# Nanobody variants against rRNA small subunit methyltransferase H

Target, the gammaproteobacterial enzyme or a portion of it: MMENYKHTTVLLDEAVNGLNIRPDGIYIDGTFGRGGHSRLILSRLGAEGRLLAIDRDPQAIAVAQTIDDPRFSIVHGPFSQLAEYVGERNLTGKIDGILLESRRLFPAA

Starting nanobody (VHH): QLQLVESGGGLVQAGGSMRLSCAASRNIIDYHMGWHRQAPGKQRELVAKIFGEKTYYADSVKGRFTISRDNTKNTVYLQMNSLKVEDTAVYYCAAGLWPDSWTYWGQGTQVTVSS

Co-folded model of the target and the binder:
Amino acid sequence: MMENYKHTTVLLDEAVNGLNIRPDGIYIDGTFGRGGHSRLILSRLGAEGRLLAIDRDPQAIAVAQTIDDPRFSIVHGPFSQLAEYVGERNLTGKIDGILLESRRLFPAA
Amino acid sequence: QLQLVESGGGLVQAGGSMRLSCAASRNIIDYHMGWHRQAPGKQRELVAKIFGEKTYYADSVKGRFTISRDNTKNTVYLQMNSLKVEDTAVYYCAAGLWPDSWTYWGQGTQVTVSS
């Protein structure tokens, strides 16, 4: 029963604030975990915003699959293949921010 | 580049059963998978969809059709029971990486239900 677990820390708001989420922006959560960061990002997106989350842990993927939100997509795989995941979704060059645990990266092309 | 190939269609009598298969060219764990159908003179309609353990069925097929997937075989199934003449259509397998955004389509398989 992984869907009731949240990874909530004192750093959750700080990490997401650092992305400067725009309602129509496109963002990546580099490690979905239990969905704490992803759910907070989604709460700041408008109807045109998009979130792609990544995790290699199948239990994290099972939790992510319970999110019924057309703005949200989940990938089961390593973060190192980010360019492929982005390309498959026609998002190359369109990512506005990437959340990796304690740090942000600017969009990759 | 996801390629989808349907199989299992054909002629069946009303009240009968049929199972459609959709073989995908790669792992489908990240894909929203769905079956659509198009009867002559009608618009294509979603019949069933699946992502993870979550499924959806059109009201016209609830209780009669079951969508399932086997990720080890990269295959999605549509089990159709208690078939009616109104189920006659070309059935299409579809997939997308975003909910309800069907980017990839098979060529379709004809299902004909005779009385």

The target site centered on the F72–H76 strand. Around it lay a helix bearing P58, I61 and Q65, the I67–R71 loop, R50 and L51 on a neighboring strand, and a helix bearing E88 and R89. The nanobody approached with all three binding loops: CDR1 (including positions 26–32), CDR2 (51–56) and CDR3 (97–101). Numbering is sequential along each chain.

All structures and binding effects described here were computed, not measured. Each design was made from the current lead and compared with it.

## 1. G52V and P99D

G52V with P99D came out behind the starting nanobody in the prediction. Binder G52 had grazed target Q65, and P99 had rested against target P70. The variant could not be placed reliably, so its contacts offered no explanation.

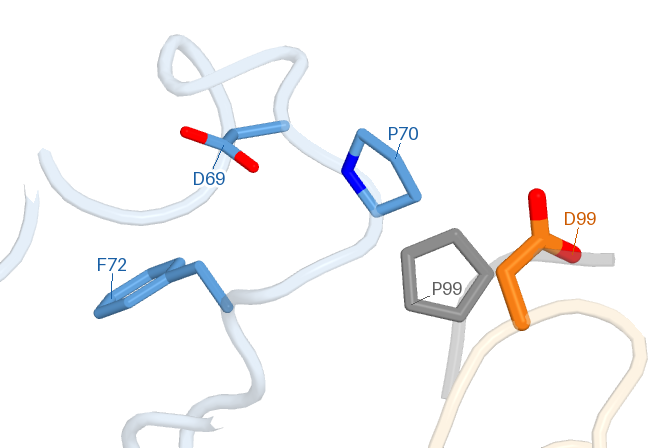
P99D near target D69, P70 and F72, with the old side chain gray, the new one orange and target residues blue. In every panel, a dashed line is a polar contact in that particular model; the text goes by what most predictions agree on, which may be fewer bonds.

## 2. F51Y and S101E

The calculation strongly favored F51Y with S101E, and this design became the current lead. Binder S101 had lacked a steady partner, whereas E101 formed a salt bridge with target R50. Y51 kept phenylalanine's contact with target Q65 but lost I74. Hydrogen bonds also appeared from the binder's I29 backbone to target Q65, and from binder K54 to the target's T66 backbone. The new charge pair plausibly helped, although neither substitution was tested alone.

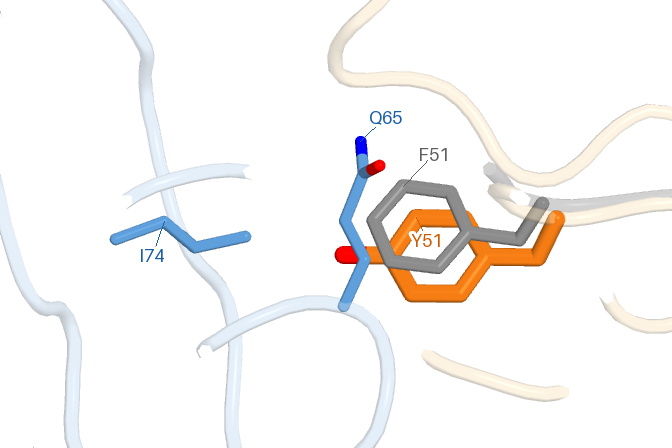
F51Y beside target Q65 and I74.

## 3. D30W, Y51Q and P99H

Together, D30W, Y51Q and P99H fell far behind in the prediction. Binder D30 had lain against target V75 and H76, hydrogen-bonding to the H76 backbone, while Y51 and P99 had met target Q65 and P70. No dependable pose emerged to show which change mattered.

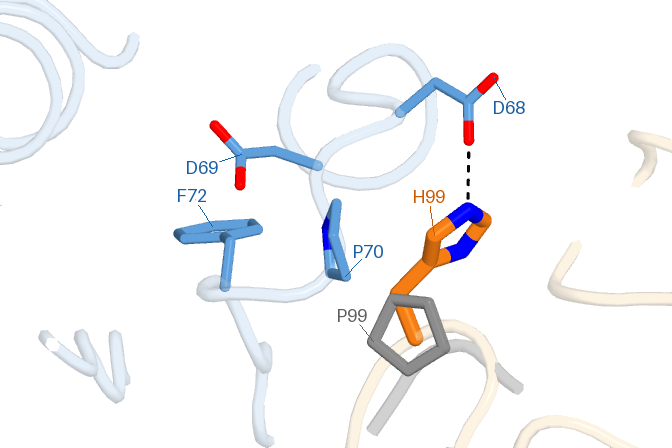
P99H near target D68, D69, P70 and F72.

## 4. I29F, H32R and Y56K

The combination of I29F, H32R and Y56K was disfavored by the calculation. Binder position 29 traded its backbone hydrogen bond to target Q65 for packing against I61 and H76. R32 only brushed target F72, and position 56 still had no steady partner. The lost bond or the added positive charges may have outweighed the packing.

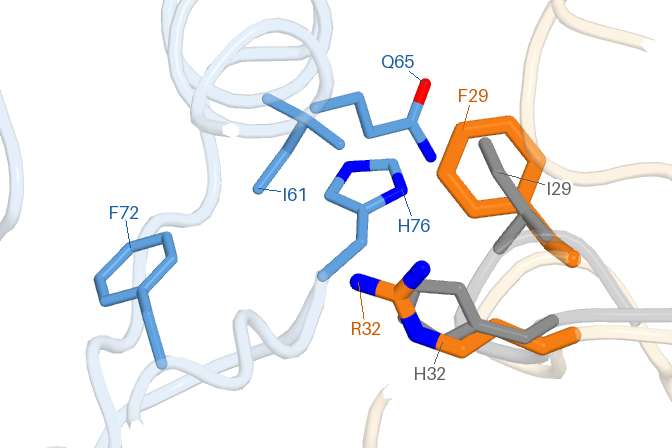
I29F and H32R with target I61, Q65, F72 and H76.

## 5. R26K and G52S

R26K with G52S came out behind in the prediction. Lysine preserved arginine's salt bridge to target E88, and serine turned a glancing contact with target Q65 into packing and a hydrogen bond. These contacts did not account for the setback.

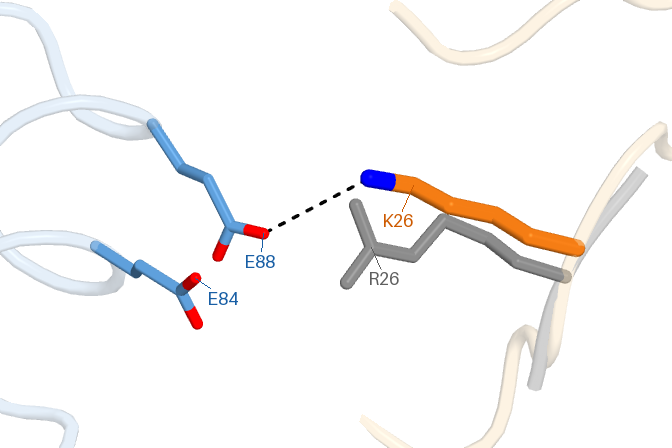
R26K near target E84 and E88.

## 6. I29L, L97Y and P99T

The design carrying I29L, L97Y and P99T came out ahead in the prediction and became the current lead. Binder L29 kept the backbone bond to target Q65 and added packing against P58, I61 and H76. Y97, like leucine, lay against target E88 and R89 and bonded through its backbone to S73. T99 stayed on target P70, while binder W98 lost target R89. Covering the largely nonpolar patch beside position 29 was a likely, though unisolated, contribution.

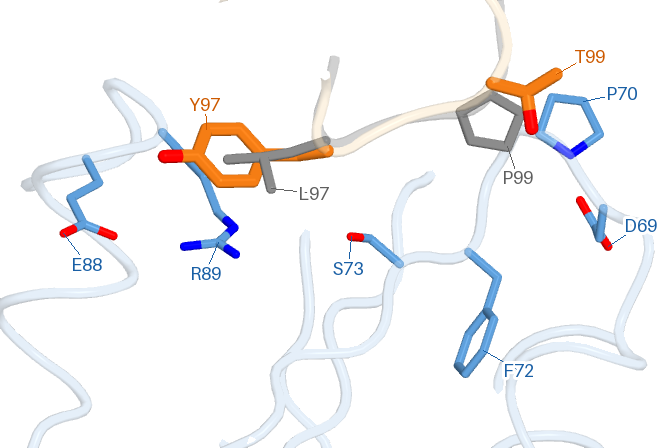
L97Y and P99T with target D69, P70, F72, S73, E88 and R89.

## 7. D30H and W98F

The calculation strongly disfavored D30H with W98F. Binder W98 had spanned target R50, L51, R71, F72 and S73, and the smaller phenylalanine no longer reached L51. H30 kept the bond to the target's H76 backbone but shifted its packing from V75 and H76 to I74 and V75. Either change could have spoiled the fit, despite a new salt bridge from binder R26 to target E84.

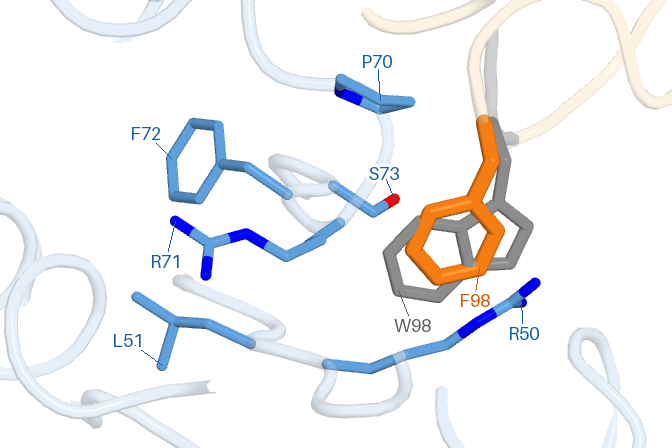
W98F among target R50, L51 and P70–S73.

## 8. D30N, Y51F and T99A

D30N, Y51F and T99A were jointly disfavored by the calculation. All three positions kept their partners, and binder F51 and W98 regained target I74 and R89, respectively. The contacts left the result unexplained, though aspartate's charge or either lost hydroxyl might have mattered.

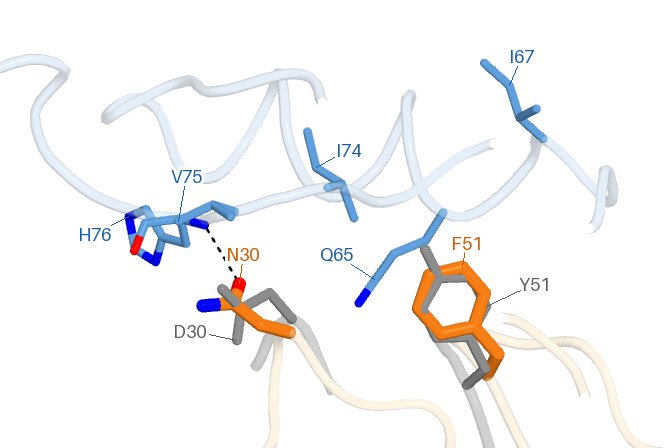
D30N and Y51F with target Q65, I67 and I74–H76.

## 9. K54Q and Y97W

The prediction put K54Q with Y97W behind the current lead. Binder K54 had skimmed target Q65, T66 and D68, whereas glutamine hydrogen-bonded to the Q65 backbone. W97 reproduced tyrosine's contacts, so the larger ring found no new partner. Neither observation revealed the cost.

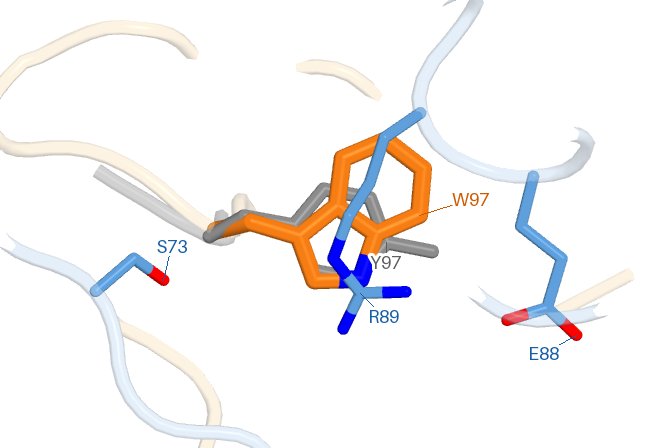
Y97W beside target S73, E88 and R89.

## 10. L29F and T99K

L29F with T99K was favored by the calculation, and both passed into the current lead. Binder F29 retained all of leucine's contacts. K99 reached beyond target P70 to D68 and D69, forming a salt bridge with D68, and binder W98 recovered target R89. A positive charge probably suited this acidic loop, although the aromatic ring at 29 may also have contributed.

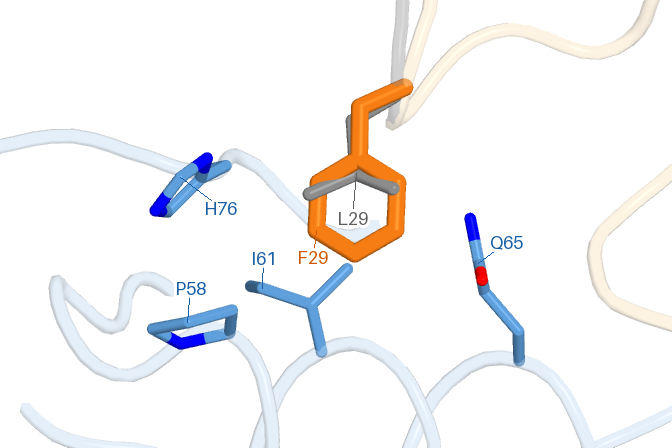
L29F against target P58, I61, Q65 and H76.

## 11. D30T, Y97K and E101A

With D30T, Y97K and E101A, the design came out behind in the prediction. Binder T30 touched target I74 instead of V75 and H76 and lost the hydrogen bond, while A101 gave up the salt bridge to target R50. K97 kept tyrosine's contacts, making the lost polar interactions the more evident suspects.

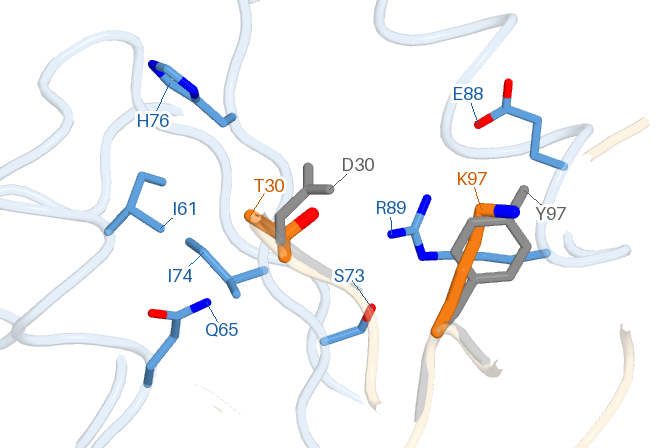
Y97K and D30T with target I61, Q65, S73, I74, H76, E88 and R89.

## 12. F29V, Y51F and G52F

F29V, Y51F and G52F together were heavily disfavored by the calculation. Binder V29 had no lasting contact, while F52 lay against target I61, Q65, I74 and H76. F51 touched target I74 and made a backbone bond to Q65. Other hydrogen bonds appeared, but binder D30, W98 and K99 each lost some packing. Bulk at 52 apparently could not replace the ring at 29.

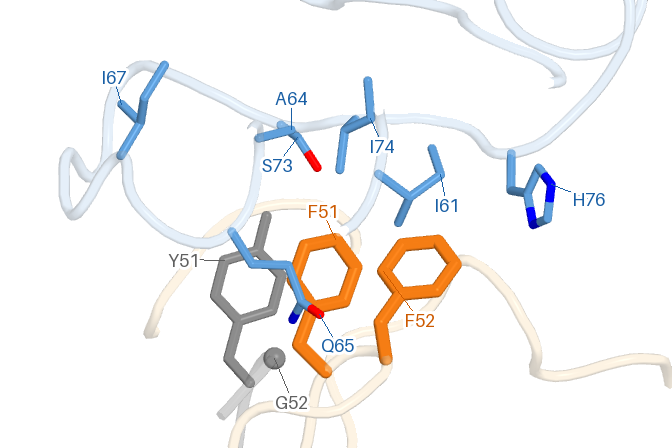
Y51F and G52F near target I61, Q65, I74 and H76.

## 13. F29A and Y97S

F29A with Y97S finished far behind in the prediction. Both backbone hydrogen bonds survived, but A29 lost target P58, I61 and H76, and S97 lost target E88. Binder K99 also stopped packing against target D68. Backbone bonds seemed insufficient without larger side chains covering the nearby surface.

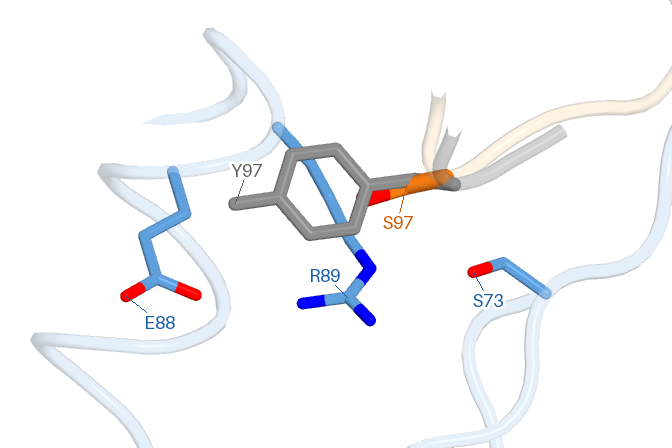
Y97S beside target S73, E88 and R89.

## 14. F29T, Y97R and K99E

The calculation strongly disfavored the set F29T, Y97R and K99E. No reliable arrangement of the complex resulted. Binder K99 had paired with target D68, so glutamate might have been repelled, and threonine offered less nonpolar surface than F29. Both explanations rested on the old contacts alone.

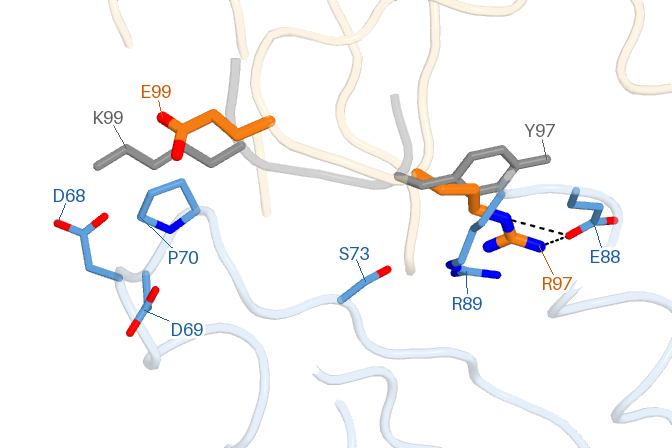
Y97R and K99E with target D68–P70, S73, E88 and R89.

## 15. D30L and Y97N

D30L with Y97N came out far behind in the prediction. Binder L30 spread across target I61, Q65 and I74–H76 but lacked aspartate's hydrogen bond, and binder F29 left its patch for target Q65. N97 hydrogen-bonded to target R89 but lost E88. Leucine may have displaced its neighbor, and a new salt bridge from binder K54 to target D68 apparently did not compensate.

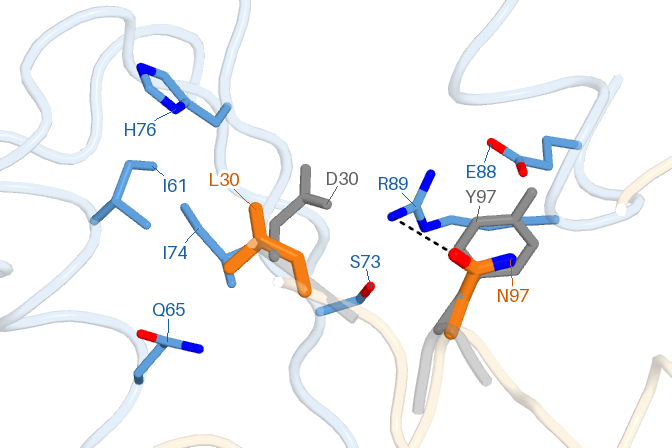
D30L and Y97N with target I61, Q65, S73, I74, H76, E88 and R89.

## 16. Y97L, K99G and E101R

The design combining Y97L, K99G and E101R was strongly disfavored by the calculation. L97 preserved tyrosine's contacts, but G99 lost the bridge to target D68 and scarcely reached P70. R101 put a positive charge beside target R50, which now paired with binder D100. Poorer charge matching was a reasonable explanation.

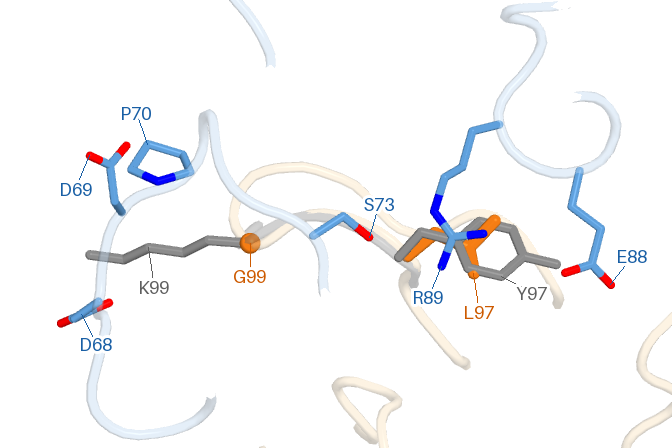
Y97L and K99G with target D68–P70, S73, E88 and R89.

## 17. Y97F and W98G

The prediction placed Y97F with W98G far behind. Binder W98 had covered target R50, L51, R71–S73 and R89, and the variant had no trustworthy pose. Removing that whole side chain probably mattered more than removing the hydroxyl at 97, though the two were not separated.

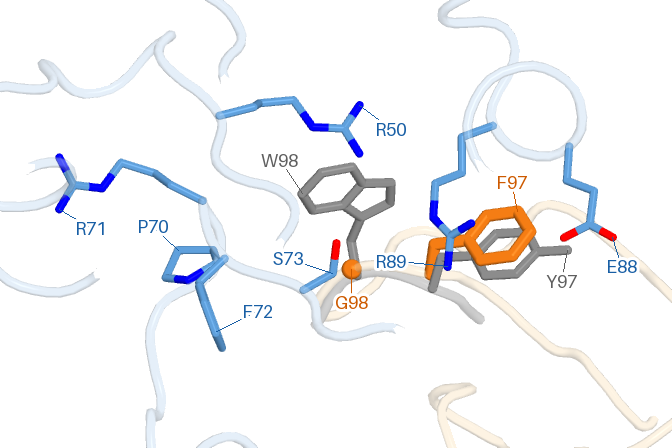
W98G and Y97F with target R50, P70–S73, E88 and R89.

## 18. Y51R and G52L

Y51R with G52L was sharply disfavored by the calculation. Binder position 51 exchanged packing against target Q65 for a bond to the I74 backbone, and binder K54 bonded to the target's Q65 backbone. L52 settled on target I61 and Q65, while binder F29 lost target P58, I61 and its bond to Q65. As in design 12, a large residue at 52 seemed to intrude on the surface used by position 29.

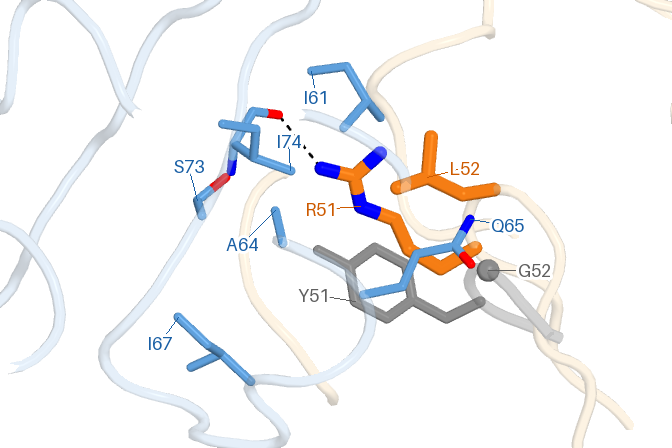
Y51R and G52L near target I61, A64, Q65, I67, S73 and I74.

## 19. R26P, Y51W and Y97R

R26P, Y51W and Y97R came out about level in the prediction and were not carried forward. P26 lost the salt bridge to target E88, while R97 formed one, at the price of lying near positive R89. W51 added packing against target I74 and bonds to the Q65 and I67 backbones. Binder Y31 and Y104 also hydrogen-bonded to target E88. Gains and losses may have canceled.

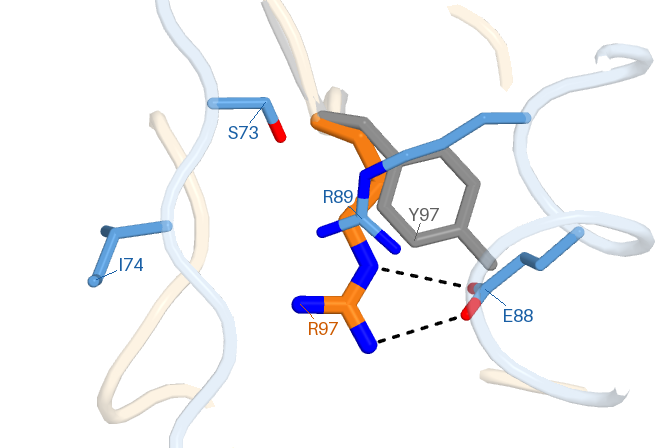
Y97R beside target S73, I74, E88 and R89.

## What the predictions favored

Design 10 was the best overall, far ahead of the start in the prediction and with a confidently modelled interface. Its net substitutions were I29F, F51Y, L97Y, P99K and S101E.

Final sequence: QLQLVESGGGLVQAGGSMRLSCAASRNIFDYHMGWHRQAPGKQRELVAKIYGEKTYYADSVKGRFTISRDNTKNTVYLQMNSLKVEDTAVYYCAAGYWKDEWTYWGQGTQVTVSS

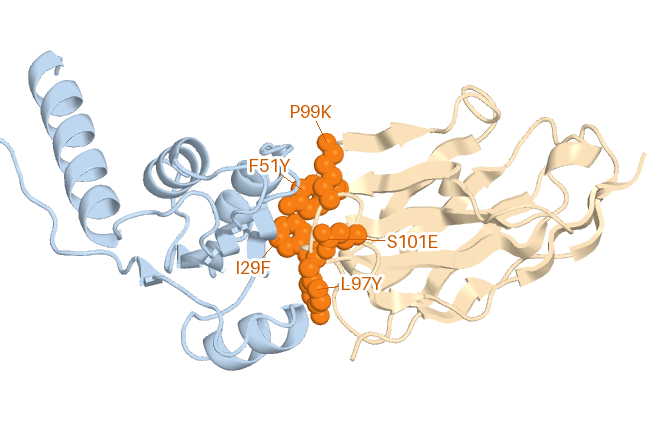
The final complex, with the target pale blue, the binder pale orange and side chains differing from the start as orange spheres.

Because substitutions always came in groups, preferences at single positions remained inferences. In the binder's CDR1, the predictions favored phenylalanine or leucine at 29, covering target P58, I61 and H76, and aspartate at 30, bonding to the target's H76 backbone. In CDR2, they favored tyrosine at 51 against target Q65, with tryptophan a possible alternative, and glycine at 52.

In CDR3, they favored tryptophan at 98 across the target's strands and a sizable residue such as tyrosine at 97, covering target E88 and R89 while its backbone bonded to S73. Complementary charges completed the interface: binder K99 with target D68, binder E101 with target R50, and the seemingly more replaceable binder R26 with target E88.

The calculation disfavored designs with small side chains at 29, 97 or 98, a replacement for D30, bulk at 52, or reversed charges at 99 or 101. Added contacts seemed of little value when they displaced a well-seated neighbor.